# Mutating a nanobody against NTF2-related export protein

This site on NTF2-related export protein posed a mixed chemical problem. Its helices carried hydrophobic side chains among glutamates and arginines, beside a strand with backbone groups available for hydrogen bonding. A binder had to cover the nonpolar surface while accommodating charges of both signs.

Target sequence: MATSVDFKTHVDQACRAAEEFVNIYYETMDKRRRALTRLYLDKATLIWNGNVVTGLEALTNFFEMLPSSEFQVNMLDCQPVHEQATQAQTTVLVVTSGTVKFDGNKQHYFNQNFLLTAQSTPNNTVWKIASDCFRFQDWASS

Starting nanobody: DVQLQESGGGLVQAGGSLRLSCAASGSIDRFLTMGWWRQAPGKEREFVARIDDDGNTRLADSVKGRFTISIDSAENTLALQMNRLKPEDTAVYYCFAFLDGLYWGQGTQVTVSS

Folding the sequences together gives this model.
């Protein structure tokens, strides 16, 4: 009873956050690259095309190394992660796909997955990335 | 500690105007992006408007020409001026802000009667 009502409220809150988070993420990646790590937890892990990057210092160095980007997100899915998997930490799986150009060069297809976590206070809720997986999906277009 | 407090919601007749405010703790100039989303009963949330720290704005097509988003530095608030309101603008309006994470307020109710 109370658990199903709480879960429904949890799902609705998580889905509201995911859409704007994605908008902010890719705009920051394209236009404000130095601020991108503000969206990550201190010990977050990125897997970029199979390469592991862990923690804010490594993430900062990695993102600053990447060329200027132009992302276009075509698809977004989100789903709250069941509390049994996360020790009741509010967590949302967000999946995006679309295209990206680096330095205005060849367009790549990509898929990216985020685990977003939230902490709520009486006056707000704040969302950050715990896990991030990114992969180019170009095999069908070359 | 970041706190966002929405205000200015209420009941208004179609064709009328409302001004929403989102008060922020600390200097509002520290946020990289601020904006509004809304959710009507039984419907999915939708983007309304945002403003970046360089002053650039973006509005949803459904509100272009009717809504204006701005930063009021003197009052340290984000504002949404809503003109020529329609019943379909009825929703809870949520303030959001990007600083060291993406923050959301609790929302303020806007009801537009026909």
């Amino acid at each position: 009873m109370a658990t199903s009502v709480d879960f429904k409220t949890h799902v609705d809150q998580a889905c509201r956050a995911a859409e704007e988070f994605v908008n902010i993420y890719y705009e920051t990646m394209d236009k404000r690259r130095r601020a991108l790590t503000r969206l990550y937890l201190d010990k977050a892990t990125l897997i970029w095309n199979g390469n592991v990057v862990t923690g804010l210092e490594a993430l900062t160095n990695f993102f600053e190394m990447l060329p200027s980007s132009e992302f276009q997100v075509n698809m977004l899915d989100c789903q709250p992660v069941h509390e049994q998997a996360t020790q009741a930490q509010t967590t949302v799986l967000v999946v995006t796909s679309g295209t990206v150009k680096f330095d205005g060069n060849k367009q790549h297809y990509f898929n990216q997955n985020f685990l977003l976590t939230a902490q709520s206070t009486p006056n707000n809720t704040v969302w950050k990335i715990a896990s991030d997986c990114f992969r180019f999906q170009d095999w069908a277009s070359s | 500690d970041v706190q966002l407090q929405e205000s200015g919601g209420g009941l208004v007749q179609a064709g009328g105007s409302l001004r929403l405010s989102c008060a922020a703790s600390g200097s509002i100039d520290r946020f990289l992006t601020m904006g509004w989303w809304r959710q009507a009963p039984g419907k999915e949330r939708e983007f309304v408007a945002r403003i970046d720290d360089d002053g650039n704005t973006r509005l949803a097509d459904s509100v272009k020409g009717r809504f204006t988003i701005s930063i009021d530095s003197a009052e340290n608030t984000l504002a949404l001026q809503m003109n020529r309101l329609k019943p379909e603008d009825t929703a809870v309006y949520y303030c959001f802000a990007f600083l060291d994470g993406l923050y959301w307020g609790q929302g303020t109710q806007v009801t537009v009667s026909s």

All structures and binding effects were computed, and none was measured. Numbering is sequential along each chain, with no antibody scheme, and mutations always refer to the nanobody. The starting design served as the first lead.

## Arg50Ile

With Arg50Ile, the target was predicted to be held far more weakly. In the current lead, Arg50 of CDR2 formed salt bridges with target Glu20 and Glu27. The mutant could not be placed reliably, plausibly because isoleucine offered these acids no countercharge.

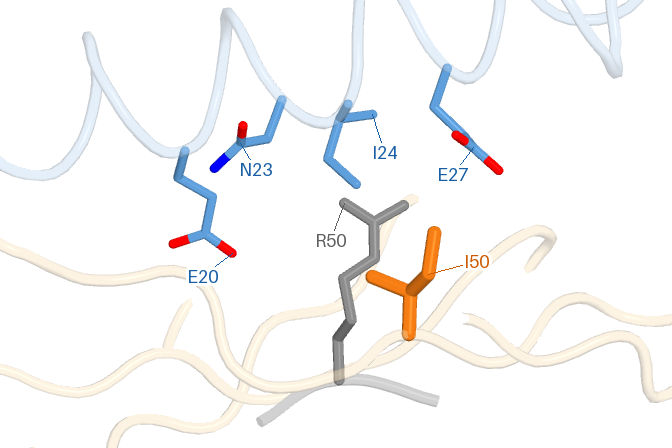
Arg50Ile near target Glu20, Ile24 and Glu27, with the old side chain gray, the new one orange and target residues blue. The close-ups each come from a single predicted structure, whose polar contacts are dashed; the text counts only contacts that most of the models share.

## Arg30Asp, Leu32Phe, Asn56Ser and Phe98Leu

This mutant's computed binding was much worse than the current lead's, and its pose was uncertain. Arg30 and Asn56 had made no steady contact. Leu32 had rested against target Arg38 and hydrogen-bonded through its backbone to target Arg32, while Phe98 had covered target Ile24, Thr28 and Leu39. Altered packing was a possible cause, though no mutation was isolated.

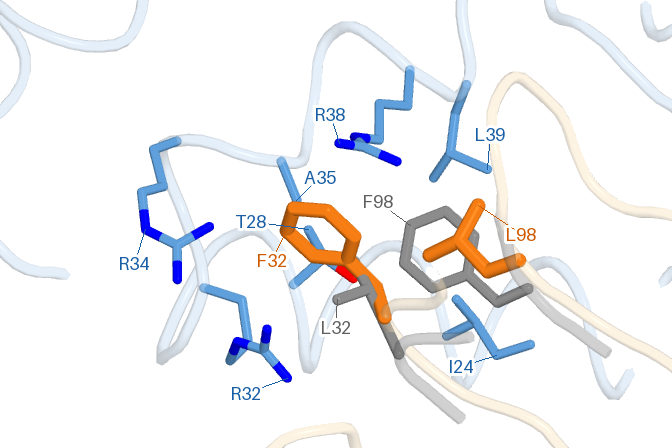
Phe98Leu and Leu32Phe with target Ile24, Thr28, Arg32, Arg38 and Leu39.

## Phe98Leu

Phe98Leu alone sharply reduced predicted affinity and left no dependable pose. Leucine is hydrophobic too, but probably could not span target Ile24, Thr28 and Leu39 as the broad CDR3 ring had. This mutation could have sufficed to explain the preceding loss.

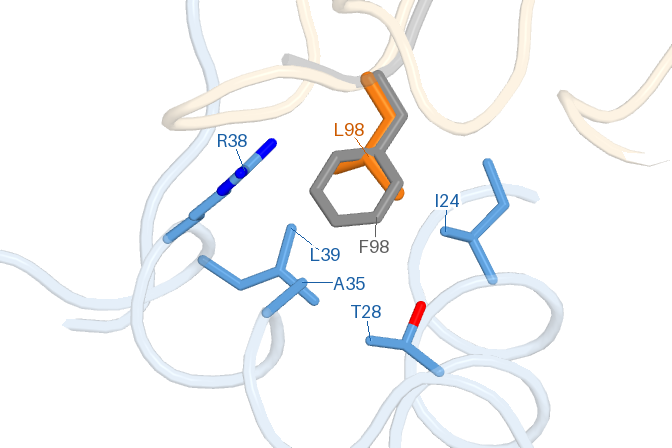
Phe98Leu among target Ile24, Thr28, Ala35, Arg38 and Leu39.

## Arg58Phe, Phe96Leu, Phe98Leu and Gly101Ala

Adopting these mutations was expected to loosen the hold on the target greatly. In the current lead, Arg58 grazed target Glu27, Phe96 lay against target Glu20, and Gly101 shared a backbone hydrogen bond with target Arg38. No clear binding mode emerged, and with Phe98Leu present, the other mutations could not be judged.

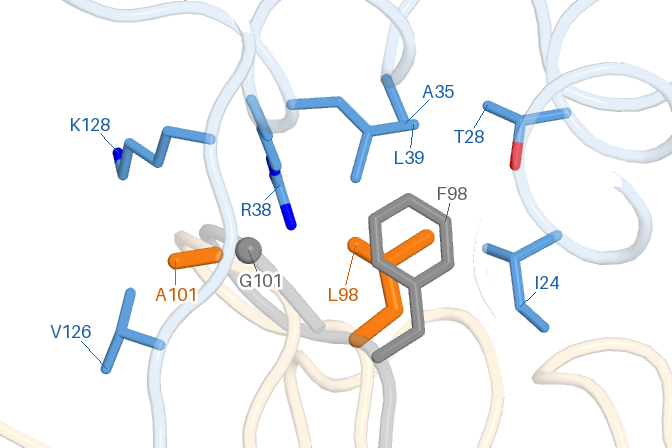
Phe98Leu and Gly101Ala with target Ile24, Arg38, Leu39 and Lys128.

## Arg50Lys

Compared with the current lead, Arg50Lys was predicted to bind better. Lysine kept the salt bridge to target Glu27 and gave up the one to Glu20. Elsewhere, nanobody Asp52 no longer sat near the like charge of target Glu27, and nanobody Gln106 gained a hydrogen bond to the backbone of target Thr121. Taken with Arg50Ile, this suggested that positive charge mattered here and that the smaller lysine group fitted more comfortably. This mutant became the current lead.

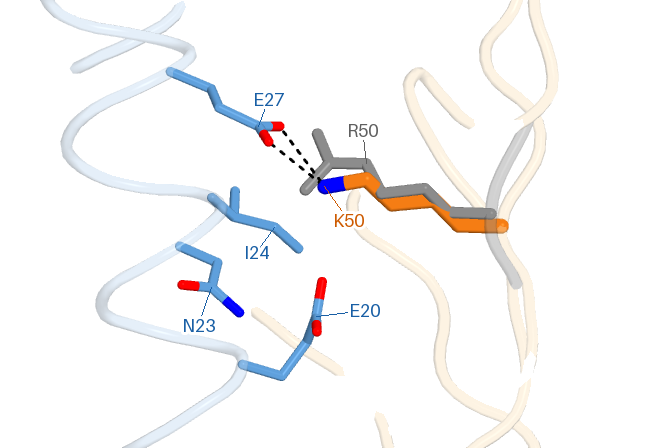
Arg50Lys with target Glu20, Asn23, Ile24 and Glu27.

## Leu102Phe

Leu102Phe greatly lowered modelled affinity. Leu102 of CDR3 had nestled against target Phe21 and Ile24 while pairing its backbone with target Trp127. The mutant's placement was unresolved, but a bulkier ring may have crowded this spot between helix and strand.

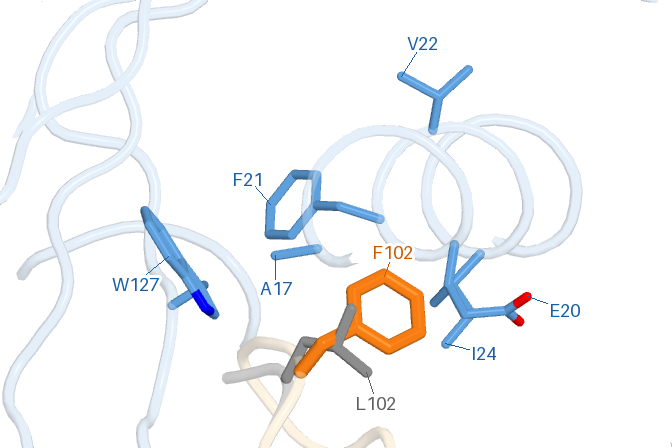
Leu102Phe laid onto the earlier design's pose, with target Phe21, Ile24 and Trp127.

## Asp100Tyr

With Asp100Tyr, the predicted grip on the target was much weaker, and no trustworthy complex emerged. Asp100 had hydrogen-bonded to target Lys128 through its backbone, which tyrosine could also do, so that contact did not explain the loss. A small acid may simply have suited the nearby lysine better.

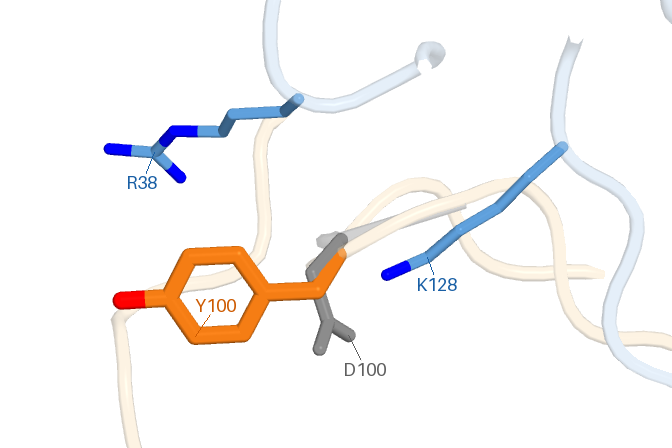
Asp100Tyr with target Arg38 and Lys128.

## Phe31Met, Leu32Pro, Phe96Leu and Leu99Gly

This mutant's computed binding was judged better than the current lead's. Pro32 packed against target Arg32, replacing leucine's backbone bond to that residue and its packing with Arg38. Met31 brushed target Arg38, where Phe31 had no steady contact, and Gly99 stayed as marginal as Leu99. Leu96 kept contact with target Ile24 but lost Glu20.

Nanobody Asp52 and Asp54 also joined Asp53 in salt bridges to target Arg32, and the backbone of nanobody Arg30 bonded to target Arg38. These gains may have outweighed packing lost around target Arg16, Glu19 and Glu20, though no single mutation could be credited. All four were carried into the current lead.

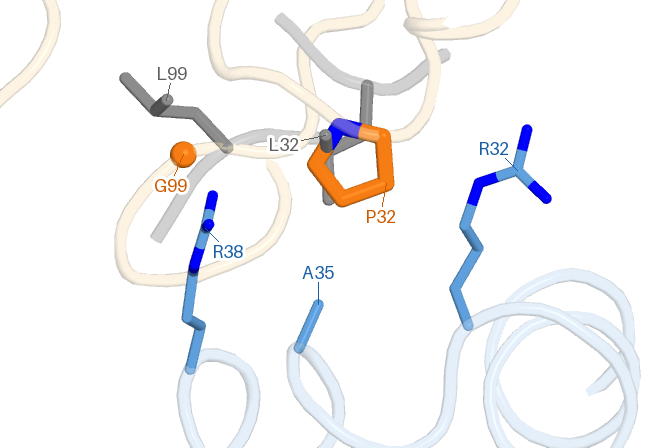
Leu32Pro and Leu99Gly with target Arg32, Ala35 and Arg38.

## Asp29Ser, Pro32Leu, Lys50Arg and Leu96Phe

These substitutions, three of them reversions, strongly reduced predicted affinity. Leu32 regained its original contacts, Arg50 bridged to target Glu27 as lysine had, and Phe96 leaned on target Glu20 instead of Ile24. Position 29 made no steady contact in either form. The contacts did not readily explain so large a drop.

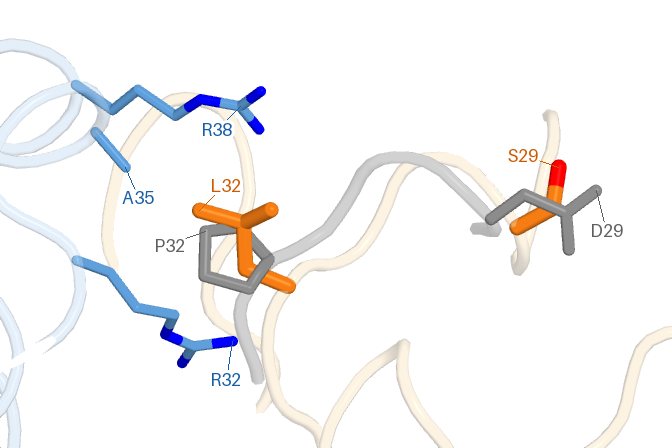
Pro32Leu and Asp29Ser with target Arg32, Ala35 and Arg38.

## Asp52Ser, Asp53Gly, Phe98Leu and Leu102Thr

With this set, the target was expected to be held far less tightly, and the pose was indeterminate. Two acids that had paired with target Arg32 were removed, and both hydrophobic side chains shrank. In the current lead, Phe98 reached target Ala35 and Arg38 as well as its original partners, so its replacement was again a likely contributor.

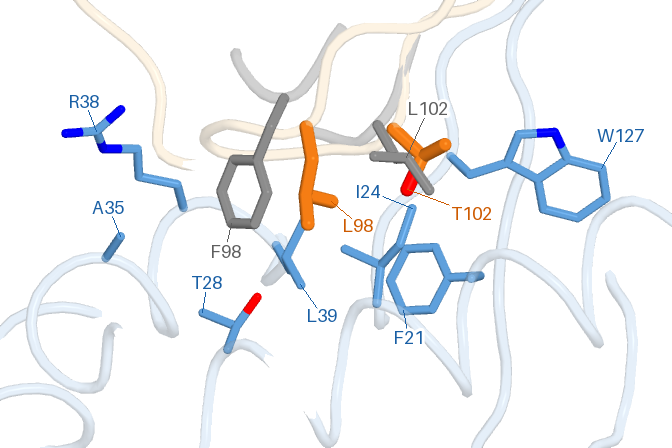
Phe98Leu and Leu102Thr laid onto the earlier design's pose, with target Phe21, Ile24, Leu39 and Trp127.

## Arg30Lys, Leu96Val, Gly101Arg and Leu102Phe

Against the current lead, this mutant's modelled binding was far worse, with no settled orientation. Arg30 and Gly101 had both made backbone bonds to target Arg38, and Leu96 had touched target Ile24. Arginine at 101 might have been repelled by target Arg38, but Leu102Phe had already been costly alone.

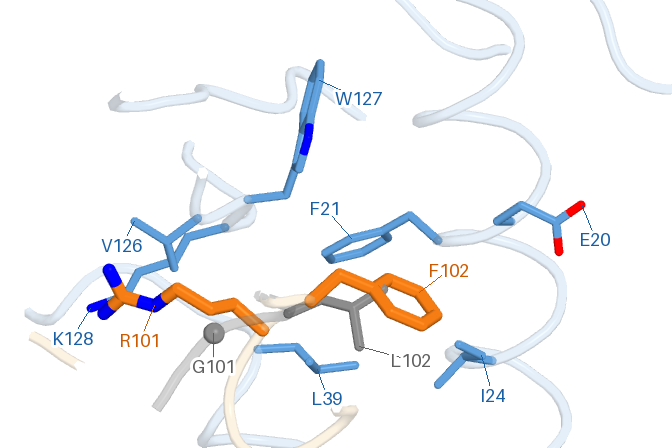
Leu102Phe and Gly101Arg laid onto the earlier design's pose, with target Phe21, Ile24, Trp127 and Lys128.

## Pro32Ile, Asp54Asn, Asp100Ile and Tyr103Lys

These mutations cut predicted affinity steeply, and new contacts could not be assigned. Pro32 and Asp54 had engaged target Arg32, Asp100 had bonded to target Lys128, and Tyr103 had covered target Val126. Removing two acids and adding a lysine probably suited these basic surroundings poorly.

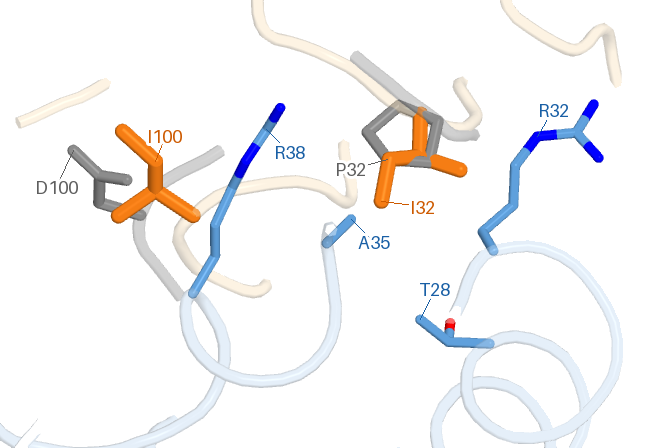
Pro32Ile and Asp100Ile laid onto the earlier design's pose, with target Thr28, Arg32, Ala35 and Arg38.

## Leu102Asn

Adopting Leu102Asn was predicted to weaken binding severely, and no reliable arrangement was found. Asparagine is near leucine in size, but its polar amide presumably matched target Phe21 and Ile24 badly. Together with Leu102Phe, this implied a need for both nonpolar character and a particular shape.

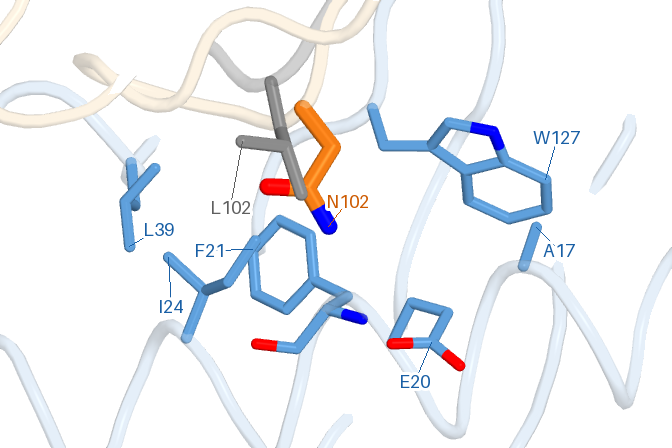
Leu102Asn laid onto the earlier design's pose, with target Phe21, Ile24 and Trp127.

## Asp53Asn

The Asp53Asn mutant was computed to bind worse than the current lead. Asp53 had both packed against target Arg32 and formed a salt bridge with it, whereas asparagine only skimmed it. Packing was also lost between nanobody Pro32 and target Arg32, and between nanobody Gln106 and target Pro122. Since the side chain's shape hardly changed, the missing charge was the likely cause.

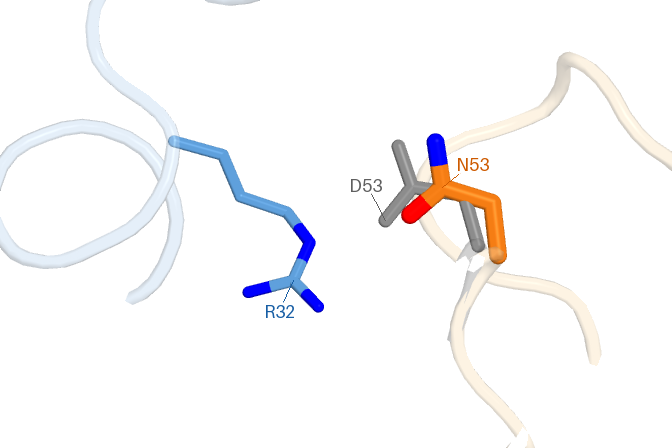
Asp53Asn beside target Arg32.

## Asp52Asn, Asp54Glu, Leu96Arg and Gly101Lys

This combination greatly diminished modelled affinity and left the pose in doubt. Of two acids bridging to target Arg32, one was neutralized and one lengthened. Long cations also replaced the leucine on target Ile24 and the glycine bonded to target Arg38. Any of these changes could have contributed.

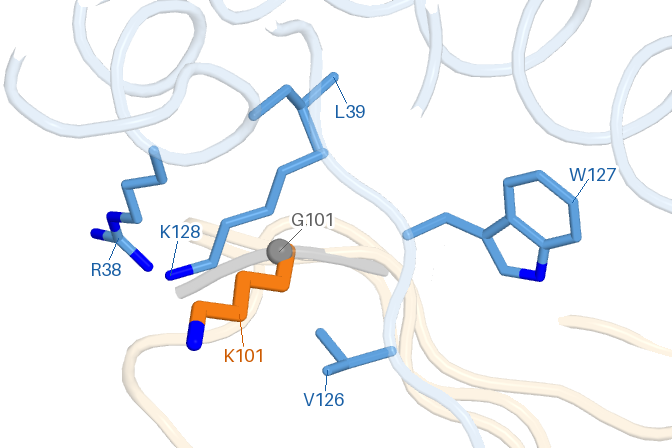
Gly101Lys laid onto the earlier design's pose, with target Arg38, Leu39 and Lys128.

## Leu96Phe, Phe98Tyr, Gly101Met and Leu102Phe

With these mutations, the target was predicted to be held much more weakly, in no well-defined position. Leu96, Phe98 and Leu102 had converged on target Ile24, with Gly101 against the backbone of target Arg38. Enlarging all four may have overfilled the interface, although Leu102Phe alone might have accounted for the loss.

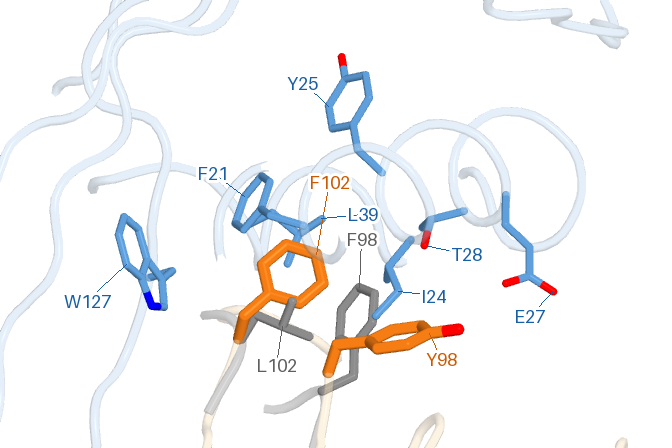
Phe98Tyr and Leu102Phe laid onto the earlier design's pose, with target Phe21, Ile24, Thr28 and Trp127.

## The final design

The best design carried Phe31Met, Leu32Pro, Arg50Lys, Phe96Leu and Leu99Gly. It was predicted to bind far better than the starting nanobody, with a confidently modelled interface.

Final sequence: DVQLQESGGGLVQAGGSLRLSCAASGSIDRMPTMGWWRQAPGKEREFVAKIDDDGNTRLADSVKGRFTISIDSAENTLALQMNRLKPEDTAVYYCLAFGDGLYWGQGTQVTVSS

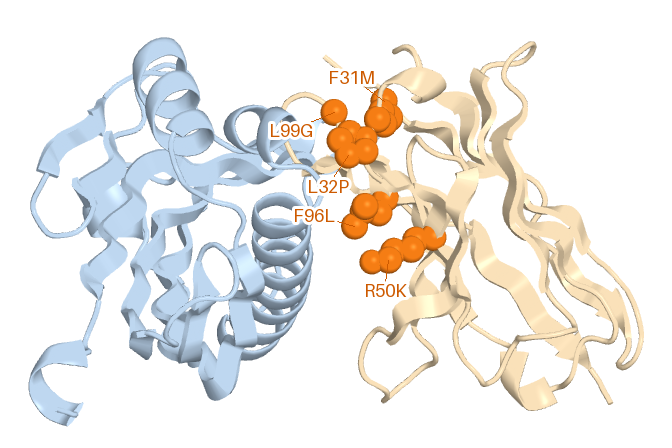
The whole final complex, with the target pale blue, the nanobody pale orange and side chains that differ from the start as orange spheres.

## What this target wants from a binder

The predictions favored a closely fitted hydrophobic center, with nanobody Phe98 across target Ile24, Thr28 and Leu39, and nanobody Leu102 against target Phe21 and Ile24. Around it, they favored complementary charges: lysine at 50 for target Glu27, and aspartate at 53, flanked by Asp52 and Asp54, for target Arg32. Nanobody Gly101, Leu102 and Trp104 bonded to the backbones of target Arg38, Trp127 and Thr125, respectively. Support for Pro32, Leu96, Gly101 and the flanking acids came only from modelled contacts and combined mutations.

The changes to avoid, on these predictions, were removing the charge at 50 or 53, replacing Asp100 with tyrosine, shrinking Phe98 to leucine, and making position 102 aromatic or polar.